User: The target is a GCN5-like N-acetyltransferase from Burkholderia.

Target sequence: MSESVQRIQIRQPSLHDLHGLLACRNTGLSPDSPDLMSEDAATRLLEEQALKTDADPGWRMFTICRDGHDDMIGEVGGFVHAGDTPVIDIGWWLAAPFRGNGYATEAARRLLVWCFDVRHASEVTAHCLAKNTASRKIAERLGMRESGRKPVGTDGAQEVAFVLSRDAWGRRNG

Starting minibinder sequence: MAENIKNKSYEEIREIAYELRKKADEKGGYSKLSPDDKAVIRQLREIMGAFISSVLEEIYPSDKRQ

Structure prediction before any mutation:
Amino acid sequence: MSESVQRIQIRQPSLHDLHGLLACRNTGLSPDSPDLMSEDAATRLLEEQALKTDADPGWRMFTICRDGHDDMIGEVGGFVHAGDTPVIDIGWWLAAPFRGNGYATEAARRLLVWCFDVRHASEVTAHCLAKNTASRKIAERLGMRESGRKPVGTDGAQEVAFVLSRDAWGRRNG
Amino acid sequence: MAENIKNKSYEEIREIAYELRKKADEKGGYSKLSPDDKAVIRQLREIMGAFISSVLEEIYPSDKRQ
């Protein structure tokens, strides 16, 4: 029996994550950037997400932390459609210094346990630009299958959709 | 207006982002979008965690890339 080394965890956010979220989102941005996340916006997001329960539909966010560390290094989450066996659209993001270590795959795999075992999802989807090789590889490592592409914008860019069914998840983990 | 964004699914949010990308392409760049359109981009970032951030960063790159 293989024993996986748990290097990261995901957890429900709280206001203790305020500085970590701002650091993750604002690293590299000028003080005048219109892309800056304000303290007020970050506080509202964290307060909203801290109150979410596993019965709620809609947007759900979890923070990523390395095992033994309190600092946030990224996020995983998704949109939970209404219903008893929802479809869940998922995503992942790591702050740049933490990329390239497999952390996003590990975090997203823990999110998939939540999607299928806690929320009883019938299907999970993910989307990224075709040129985002890192995200496409993560989706593939999670066992997701490409389900389609569509053009976006006017420059030939494409969005790739990925899907993972409950049956496929059960075979992989069964 | 802001309430509409919060009540939308991820698919609806992606459609809004792609329409804004299409509008920016037609105008010659994201800097050419109106203040109202730029405000929608900020609202998208405020609503959600990891998944919209990764999509928006690739579709609407930070102006701080230099």

Advisor: All structures and outcomes here are computed predictions, not measurements.

User: The first candidate changes binder tyrosine 18 and glutamate 57 to leucine. Is it tighter or looser than the start?

Advisor: Neither; predicted affinity is about the same, so the start remains the current lead. In helix 1, Leu18 keeps tyrosine's packing against target Val152 but loses its hydrogen bond to target Glu159. In helix 3, Leu57 gives up a hydrogen bond to target Trp93.

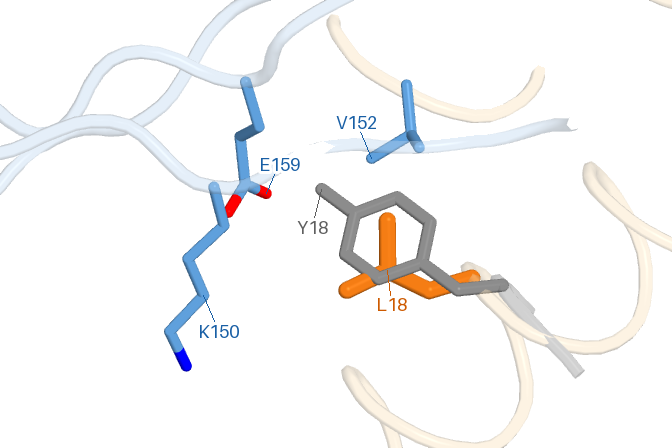
Tyrosine 18 to leucine, with the old side chain gray, the new one orange, and target Lys150, Val152 and Glu159 blue. Only one of the repeated predictions is pictured each time, with dashes for its possible hydrogen bonds; the text goes by what most predictions agree on, which may be fewer bonds.

User: Does lysine 6 to leucine enhance binding?

Advisor: No, predicted binding is essentially unaltered, and the lead stays. Either side chain in this binder loop only grazes target Trp59, and leucine also brushes target Glu48, probably burying too little to matter.

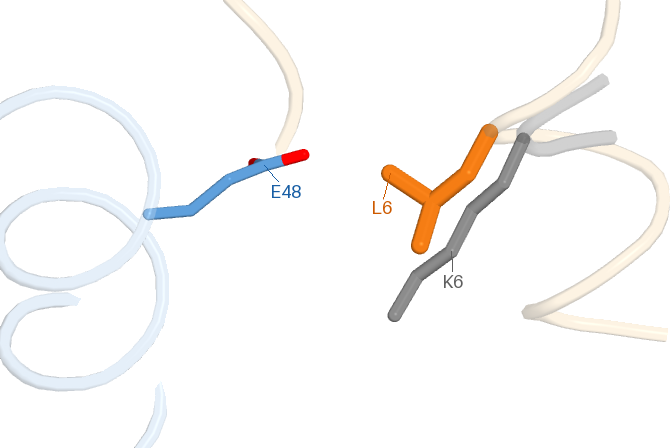
Lysine 6 to leucine, near target Glu48.

User: With arginine 45 to aspartate and phenylalanine 51 to glutamate, does the binder retain less affinity?

Advisor: Yes, far less is predicted, and both are dropped. Binder Arg45 lightly touched target Arg25, Asp35 and Met37, while binder Phe51 had no stable partner. The candidate cannot be placed reliably, so repulsion from target Asp35 and Asp89 is only a possibility.

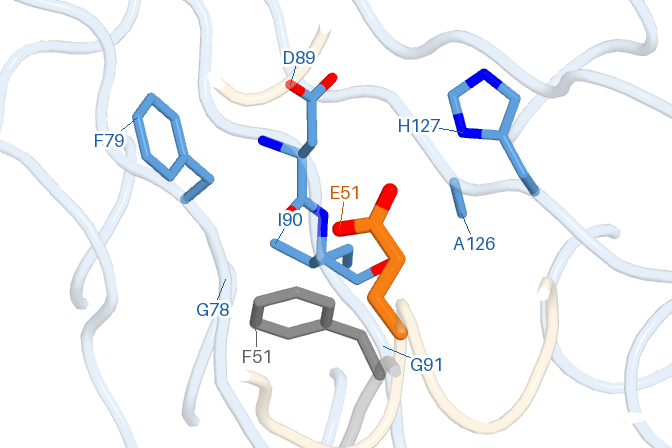
Phenylalanine 51 to glutamate, with target Phe79, Asp89 and Ile90.

User: What does tyrosine 10 to proline do to affinity?

Advisor: Predicted affinity rises, making this the current lead. Like tyrosine, proline rests against target Trp59, Phe79 and Asp89. Binder Phe51 now settles onto target Asp89 and Ile90, though binder Glu58 leaves target Leu129. A compact, rigid residue early in helix 1 may help that phenylalanine seat.

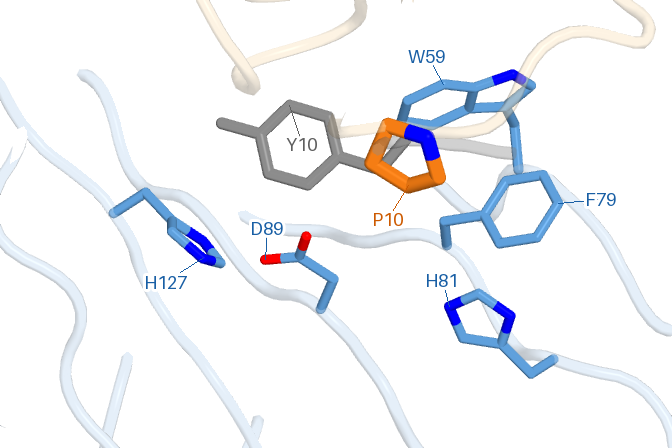
Tyrosine 10 to proline, with target Trp59, Phe79 and Asp89.

User: Does glycine 49 to glutamine make a tighter or looser binder?

Advisor: Neither; modelled affinity roughly matches the lead, which stays. Glycine in this loop hardly reached the target, whereas glutamine lies against target Arg25 and Trp93 and makes a backbone hydrogen bond to target Glu75. Weaker packing by binder Pro10 and Phe51 may offset those gains.

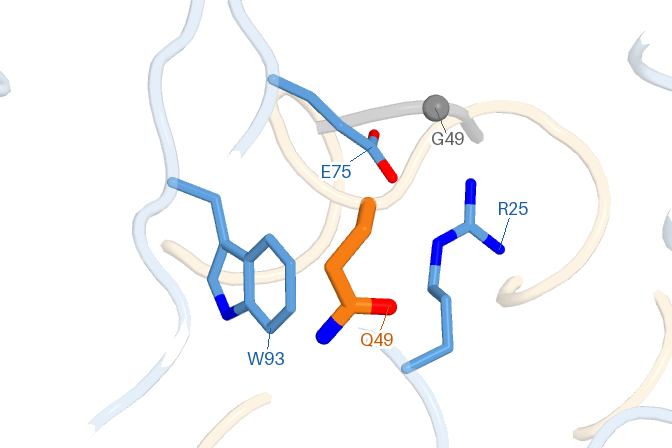
Glycine 49 to glutamine, with target Arg25, Glu75 and Trp93.

User: Do alanine 50 to leucine and glutamate 58 to histidine enhance binding?

Advisor: No, they reduce predicted binding and are not kept. Binder Ala50 fits against target Glu75, Gly91 and Trp92; leucine also reaches target Val76 but may crowd these strands. Binder His58 loses glutamate's salt bridge to target Lys131. Either change could be responsible.

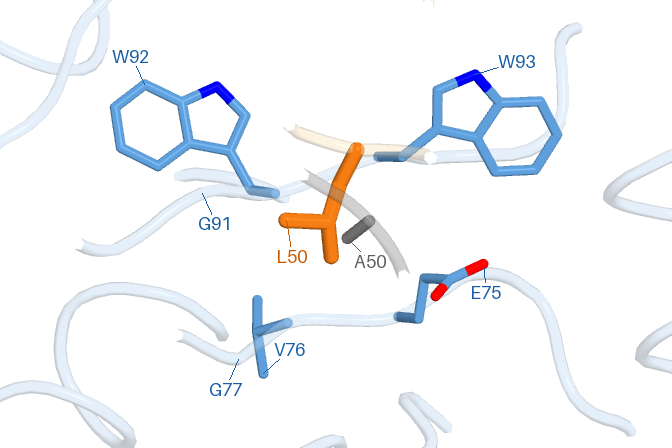
Alanine 50 to leucine, with target Glu75, Val76, Gly91 and Trp92.

User: Does the candidate with proline 10 to lysine and tyrosine 18 to isoleucine retain less affinity?

Advisor: Yes, it is predicted to retain far less, so the lead stands. Binder Lys10 adds a salt bridge to target Asp89 and a hydrogen bond to the backbone of target Ile90. Binder Ile18, however, keeps only target Val152, losing Leu129 and Glu159. The new polar contacts apparently cannot make up for what is removed.

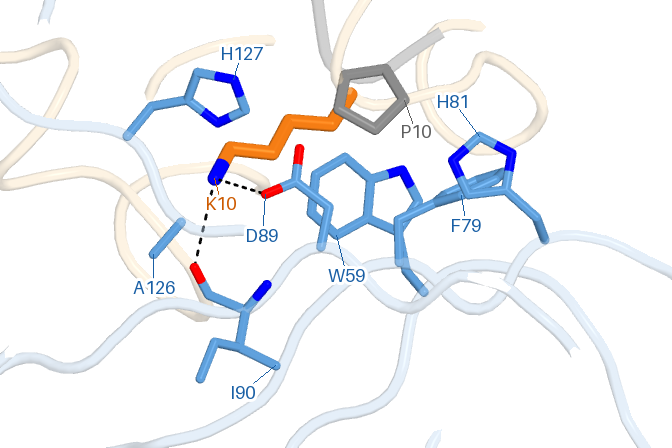
Proline 10 to lysine, with target Trp59, Phe79, Asp89 and Ile90.

User: How does affinity respond to proline 10 to isoleucine?

Advisor: Predicted affinity falls, and proline stays. Both residues touch target Trp59, Phe79 and Asp89, so the contacts do not explain it. Since tyrosine also trails proline, the ring's small size or backbone constraint may be what counts.

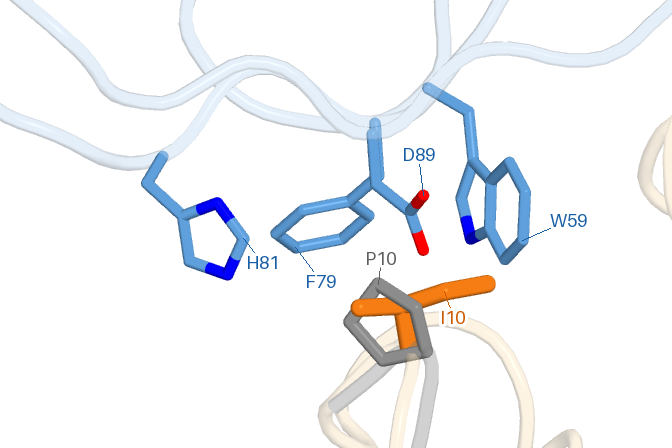
Proline 10 to isoleucine, with target Trp59, Phe79 and Asp89.

User: Is binding tighter or looser with tyrosine 18 to leucine and methionine 48 to isoleucine?

Advisor: Looser, by prediction, so neither is kept. Binder Ile48 in helix 2 sits more firmly on target Trp59 than methionine did, but binder Leu18 loses target Leu129 and Glu159. Leucine was tolerated in the first candidate, when tyrosine had no Leu129 packing to lose, so the cost could lie there or with isoleucine.

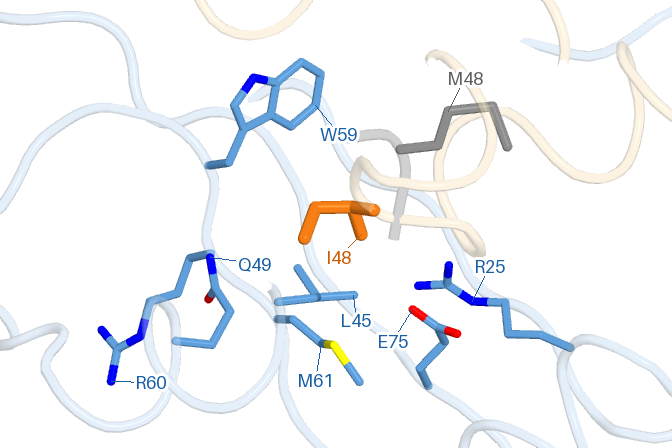
Methionine 48 to isoleucine, with target Arg25, Leu45 and Trp59.

User: Do arginine 45 to aspartate and alanine 50 to leucine enhance binding?

Advisor: No, computed binding is reduced, and the lead is unchanged. In helix 2, Asp45 keeps the backbone hydrogen bond to target Arg25 but loses arginine's bond to the backbone of target Asp35. Binder Leu50 trades target Trp92 for Val76. Their effects cannot be separated.

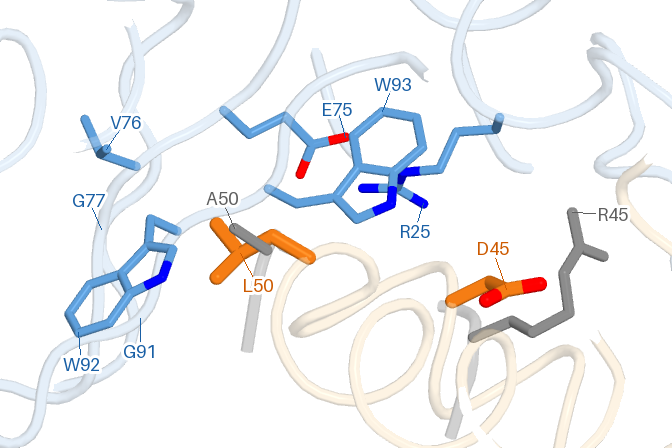
Alanine 50 to leucine and arginine 45 to aspartate, with target Arg25, Glu75, Val76 and Trp92.

User: Does lysine 22 to serine leave the binder with less affinity?

Advisor: No, it is predicted to hold more and becomes the current lead. Lysine in helix 1 simply leaned on target Thr154. Serine nestles against target Gly153 and Thr154, hydrogen bonding to the Thr154 backbone and to Asp155, while binder Glu26 gains a bond to target Thr154. A short hydroxyl side chain seems to suit this polar target loop.

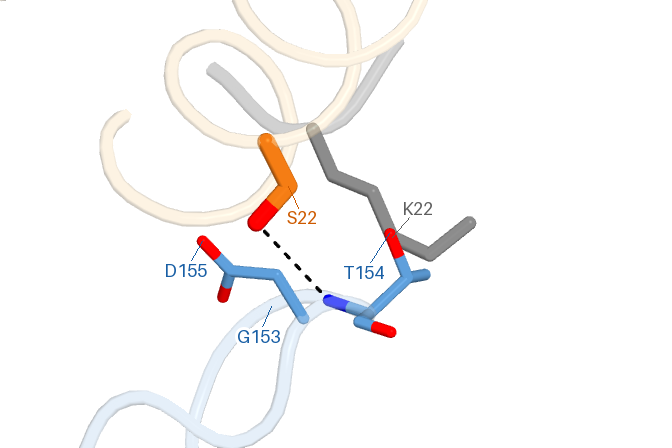
Lysine 22 to serine, with target Gly153, Thr154 and Asp155.

User: Describe the effect of glutamate 26 to arginine with phenylalanine 51 to leucine.

Advisor: Predicted affinity holds steady, and the lead stays. Binder Arg26 loses the hydrogen bond to target Thr154, but binder Ser22 gains one. Binder Leu51 keeps target Trp59 and Ile90 and exchanges Asp89 for Gly78, suggesting that another hydrophobic residue can serve here.

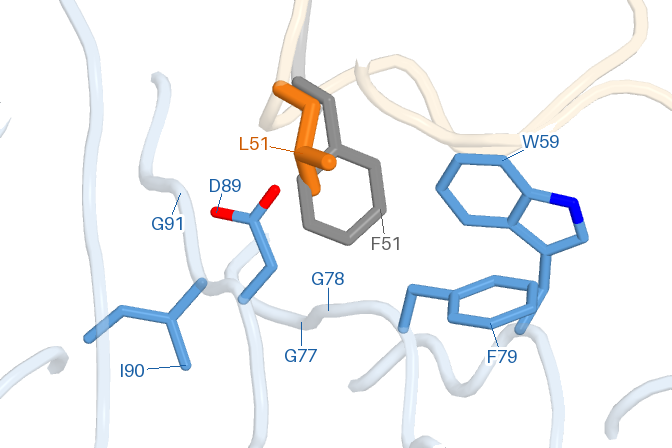
Phenylalanine 51 to leucine, with target Trp59, Gly78, Asp89 and Ile90.

User: Is the proline 61 to asparagine candidate tighter or looser?

Advisor: Neither; expected affinity is about level, so the lead stands. Proline in helix 3 had no lasting contact, and asparagine only skims target Gly28. Gains elsewhere, including a salt bridge from binder Lys38 to target Asp35, bring no clear benefit.

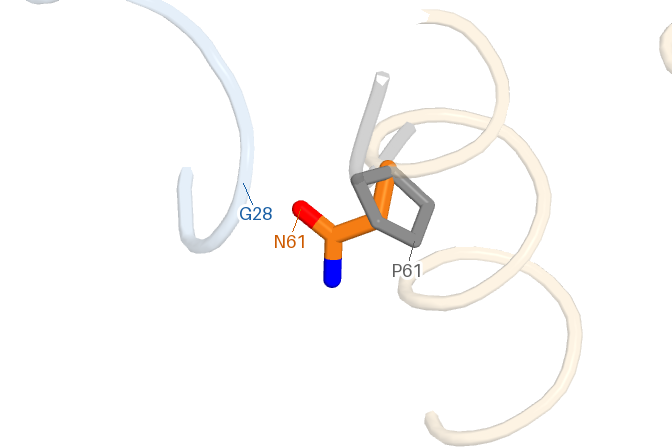
Proline 61 to asparagine, near target Gly28.

User: Do arginine 14 to alanine and tyrosine 30 to proline enhance binding?

Advisor: No, they sharply reduce predicted binding and are discarded. Binder Arg14 in helix 1 formed salt bridges with target Asp89 and Glu159 and a hydrogen bond to target His127, none of which alanine can supply. In a binder loop, Pro30 loses tyrosine's hydrogen bond and packing with target Asp35. Both losses plausibly contribute.

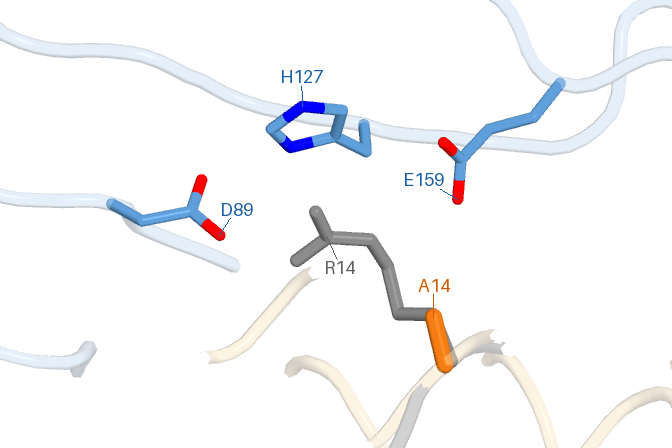
Arginine 14 to alanine, with target Asp89, His127 and Glu159.

User: Is less affinity retained with arginine 45 to aspartate and phenylalanine 51 to arginine?

Advisor: Yes, less is predicted, and the lead remains. Binder Asp45 again loses the bond to target Asp35's backbone. Binder Arg51 finds no stable partner where phenylalanine lay against target Trp59, Asp89 and Ile90. Charge may suit that site poorly, though neither change is isolated.

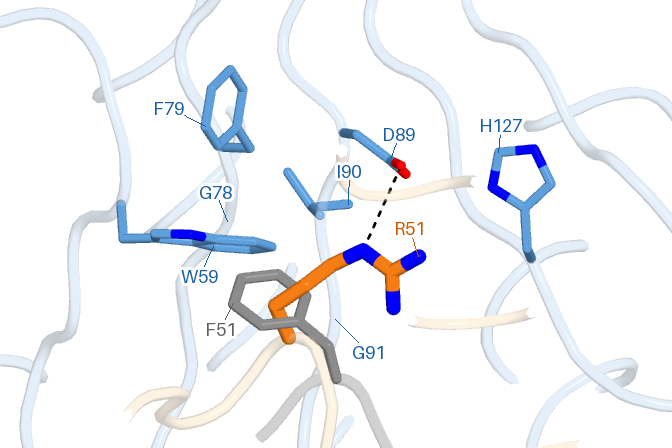
Phenylalanine 51 to arginine, with target Trp59, Asp89 and Ile90.

User: What happens with arginine 14 to phenylalanine and arginine 42 to histidine?

Advisor: Predicted affinity falls steeply, so both arginines stay. Binder Arg14 paired with target Asp89 and Glu159, and binder Arg42 in helix 2 with target Asp35. Removing their charges is a likely cause, but the new complex is too uncertain to read contacts from.

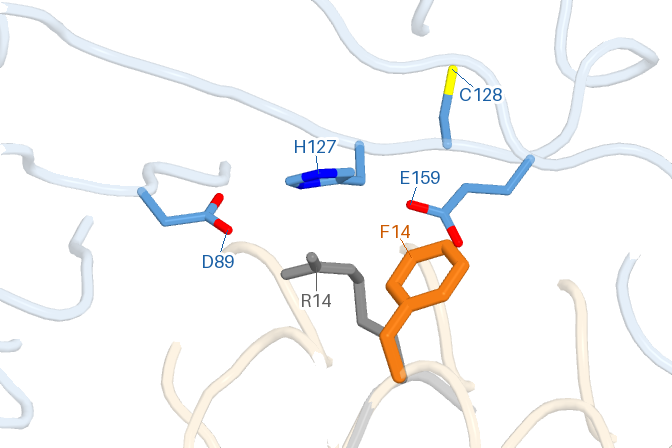
Arginine 14 to phenylalanine, with target Asp89, His127 and Glu159.

User: Do isoleucine 13 to leucine and proline 61 to asparagine make binding tighter or looser?

Advisor: Tighter, as modelled, and both enter the current lead. In helix 1, Leu13 rests on target Trp59 as isoleucine did, while binder Asn61 again skims target Gly28. Asparagine alone made no clear difference, which points to leucine or the combination. Leucine may fit the tryptophan ring better, although the contacts do not show why.

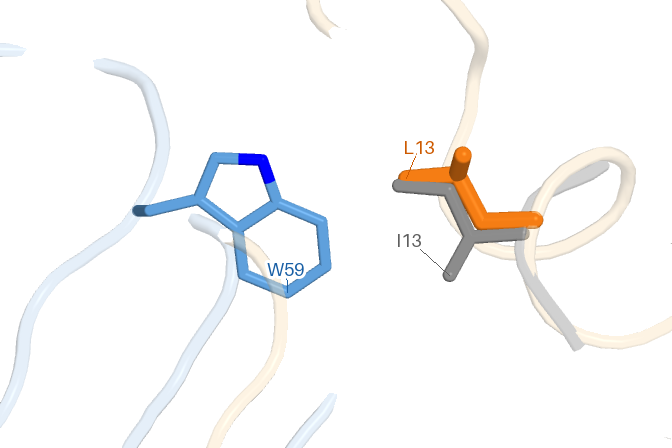
Isoleucine 13 to leucine, beside target Trp59.

User: Do tyrosine 18 to arginine and isoleucine 47 to alanine enhance binding?

Advisor: No, predicted binding drops greatly, and neither is kept. Binder Arg18 forms a salt bridge with target Glu159, but loses target Leu129 and brings positive charge close to target Lys150. In helix 2, Ala47 gives up isoleucine's contact with target Trp59. Repulsion and lost hydrophobic packing may both contribute.

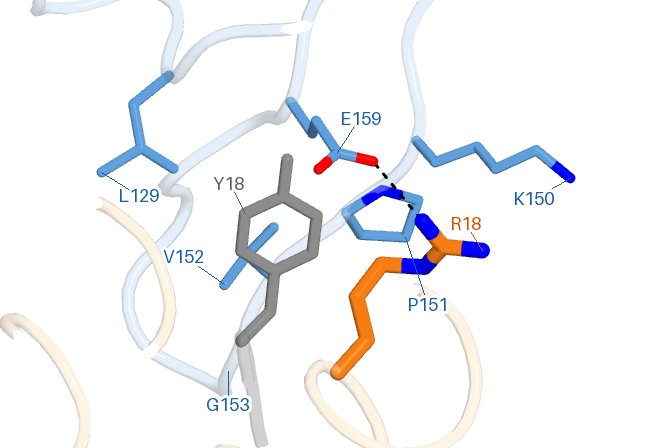
Tyrosine 18 to arginine, with target Leu129, Lys150, Val152 and Glu159.

User: Which candidate is best overall?

Advisor: The one combining tyrosine 10 to proline, isoleucine 13 to leucine, lysine 22 to serine and proline 61 to asparagine. Its modelled interface is confident, and it is predicted to bind far better than the start.

Its sequence: MAENIKNKSPEELREIAYELRSKADEKGGYSKLSPDDKAVIRQLREIMGAFISSVLEEIYNSDKRQ

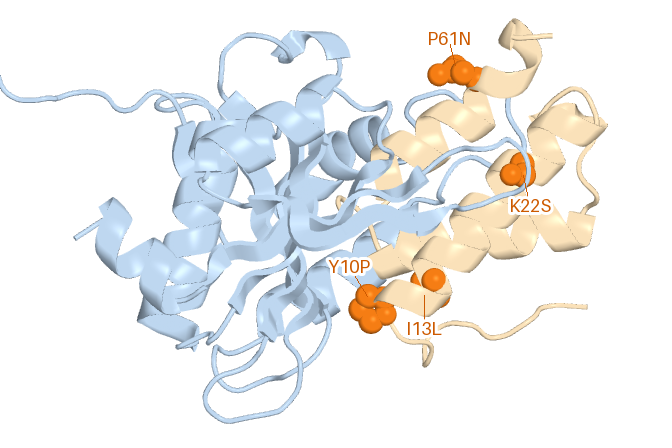
The whole final complex, with the target pale blue, the binder pale orange and side chains that differ from the start as orange spheres.

User: What does this target want from a binder?

Advisor: The predictions favor hydrophobic cover for target Trp59 from binder Pro10, Leu13, Ile47, Met48 and Phe51, with leucine apparently tolerated at 51. They favor a short hydrogen-bonding residue, serine, at binder position 22, against the target loop around Thr154.

Less certainly, since the evidence comes from paired changes, they favor binder Arg14 between target Asp89 and Glu159, and binder Tyr18 against target Leu129, Val152 and Glu159. The same goes for binder Tyr30, Arg42 and Arg45 around target Asp35, and a small residue at binder position 50.

In the binder, they argue against replacing Pro10, removing the arginines that face target acids, enlarging Ala50, shrinking Ile47, or putting charge at positions 18 or 51.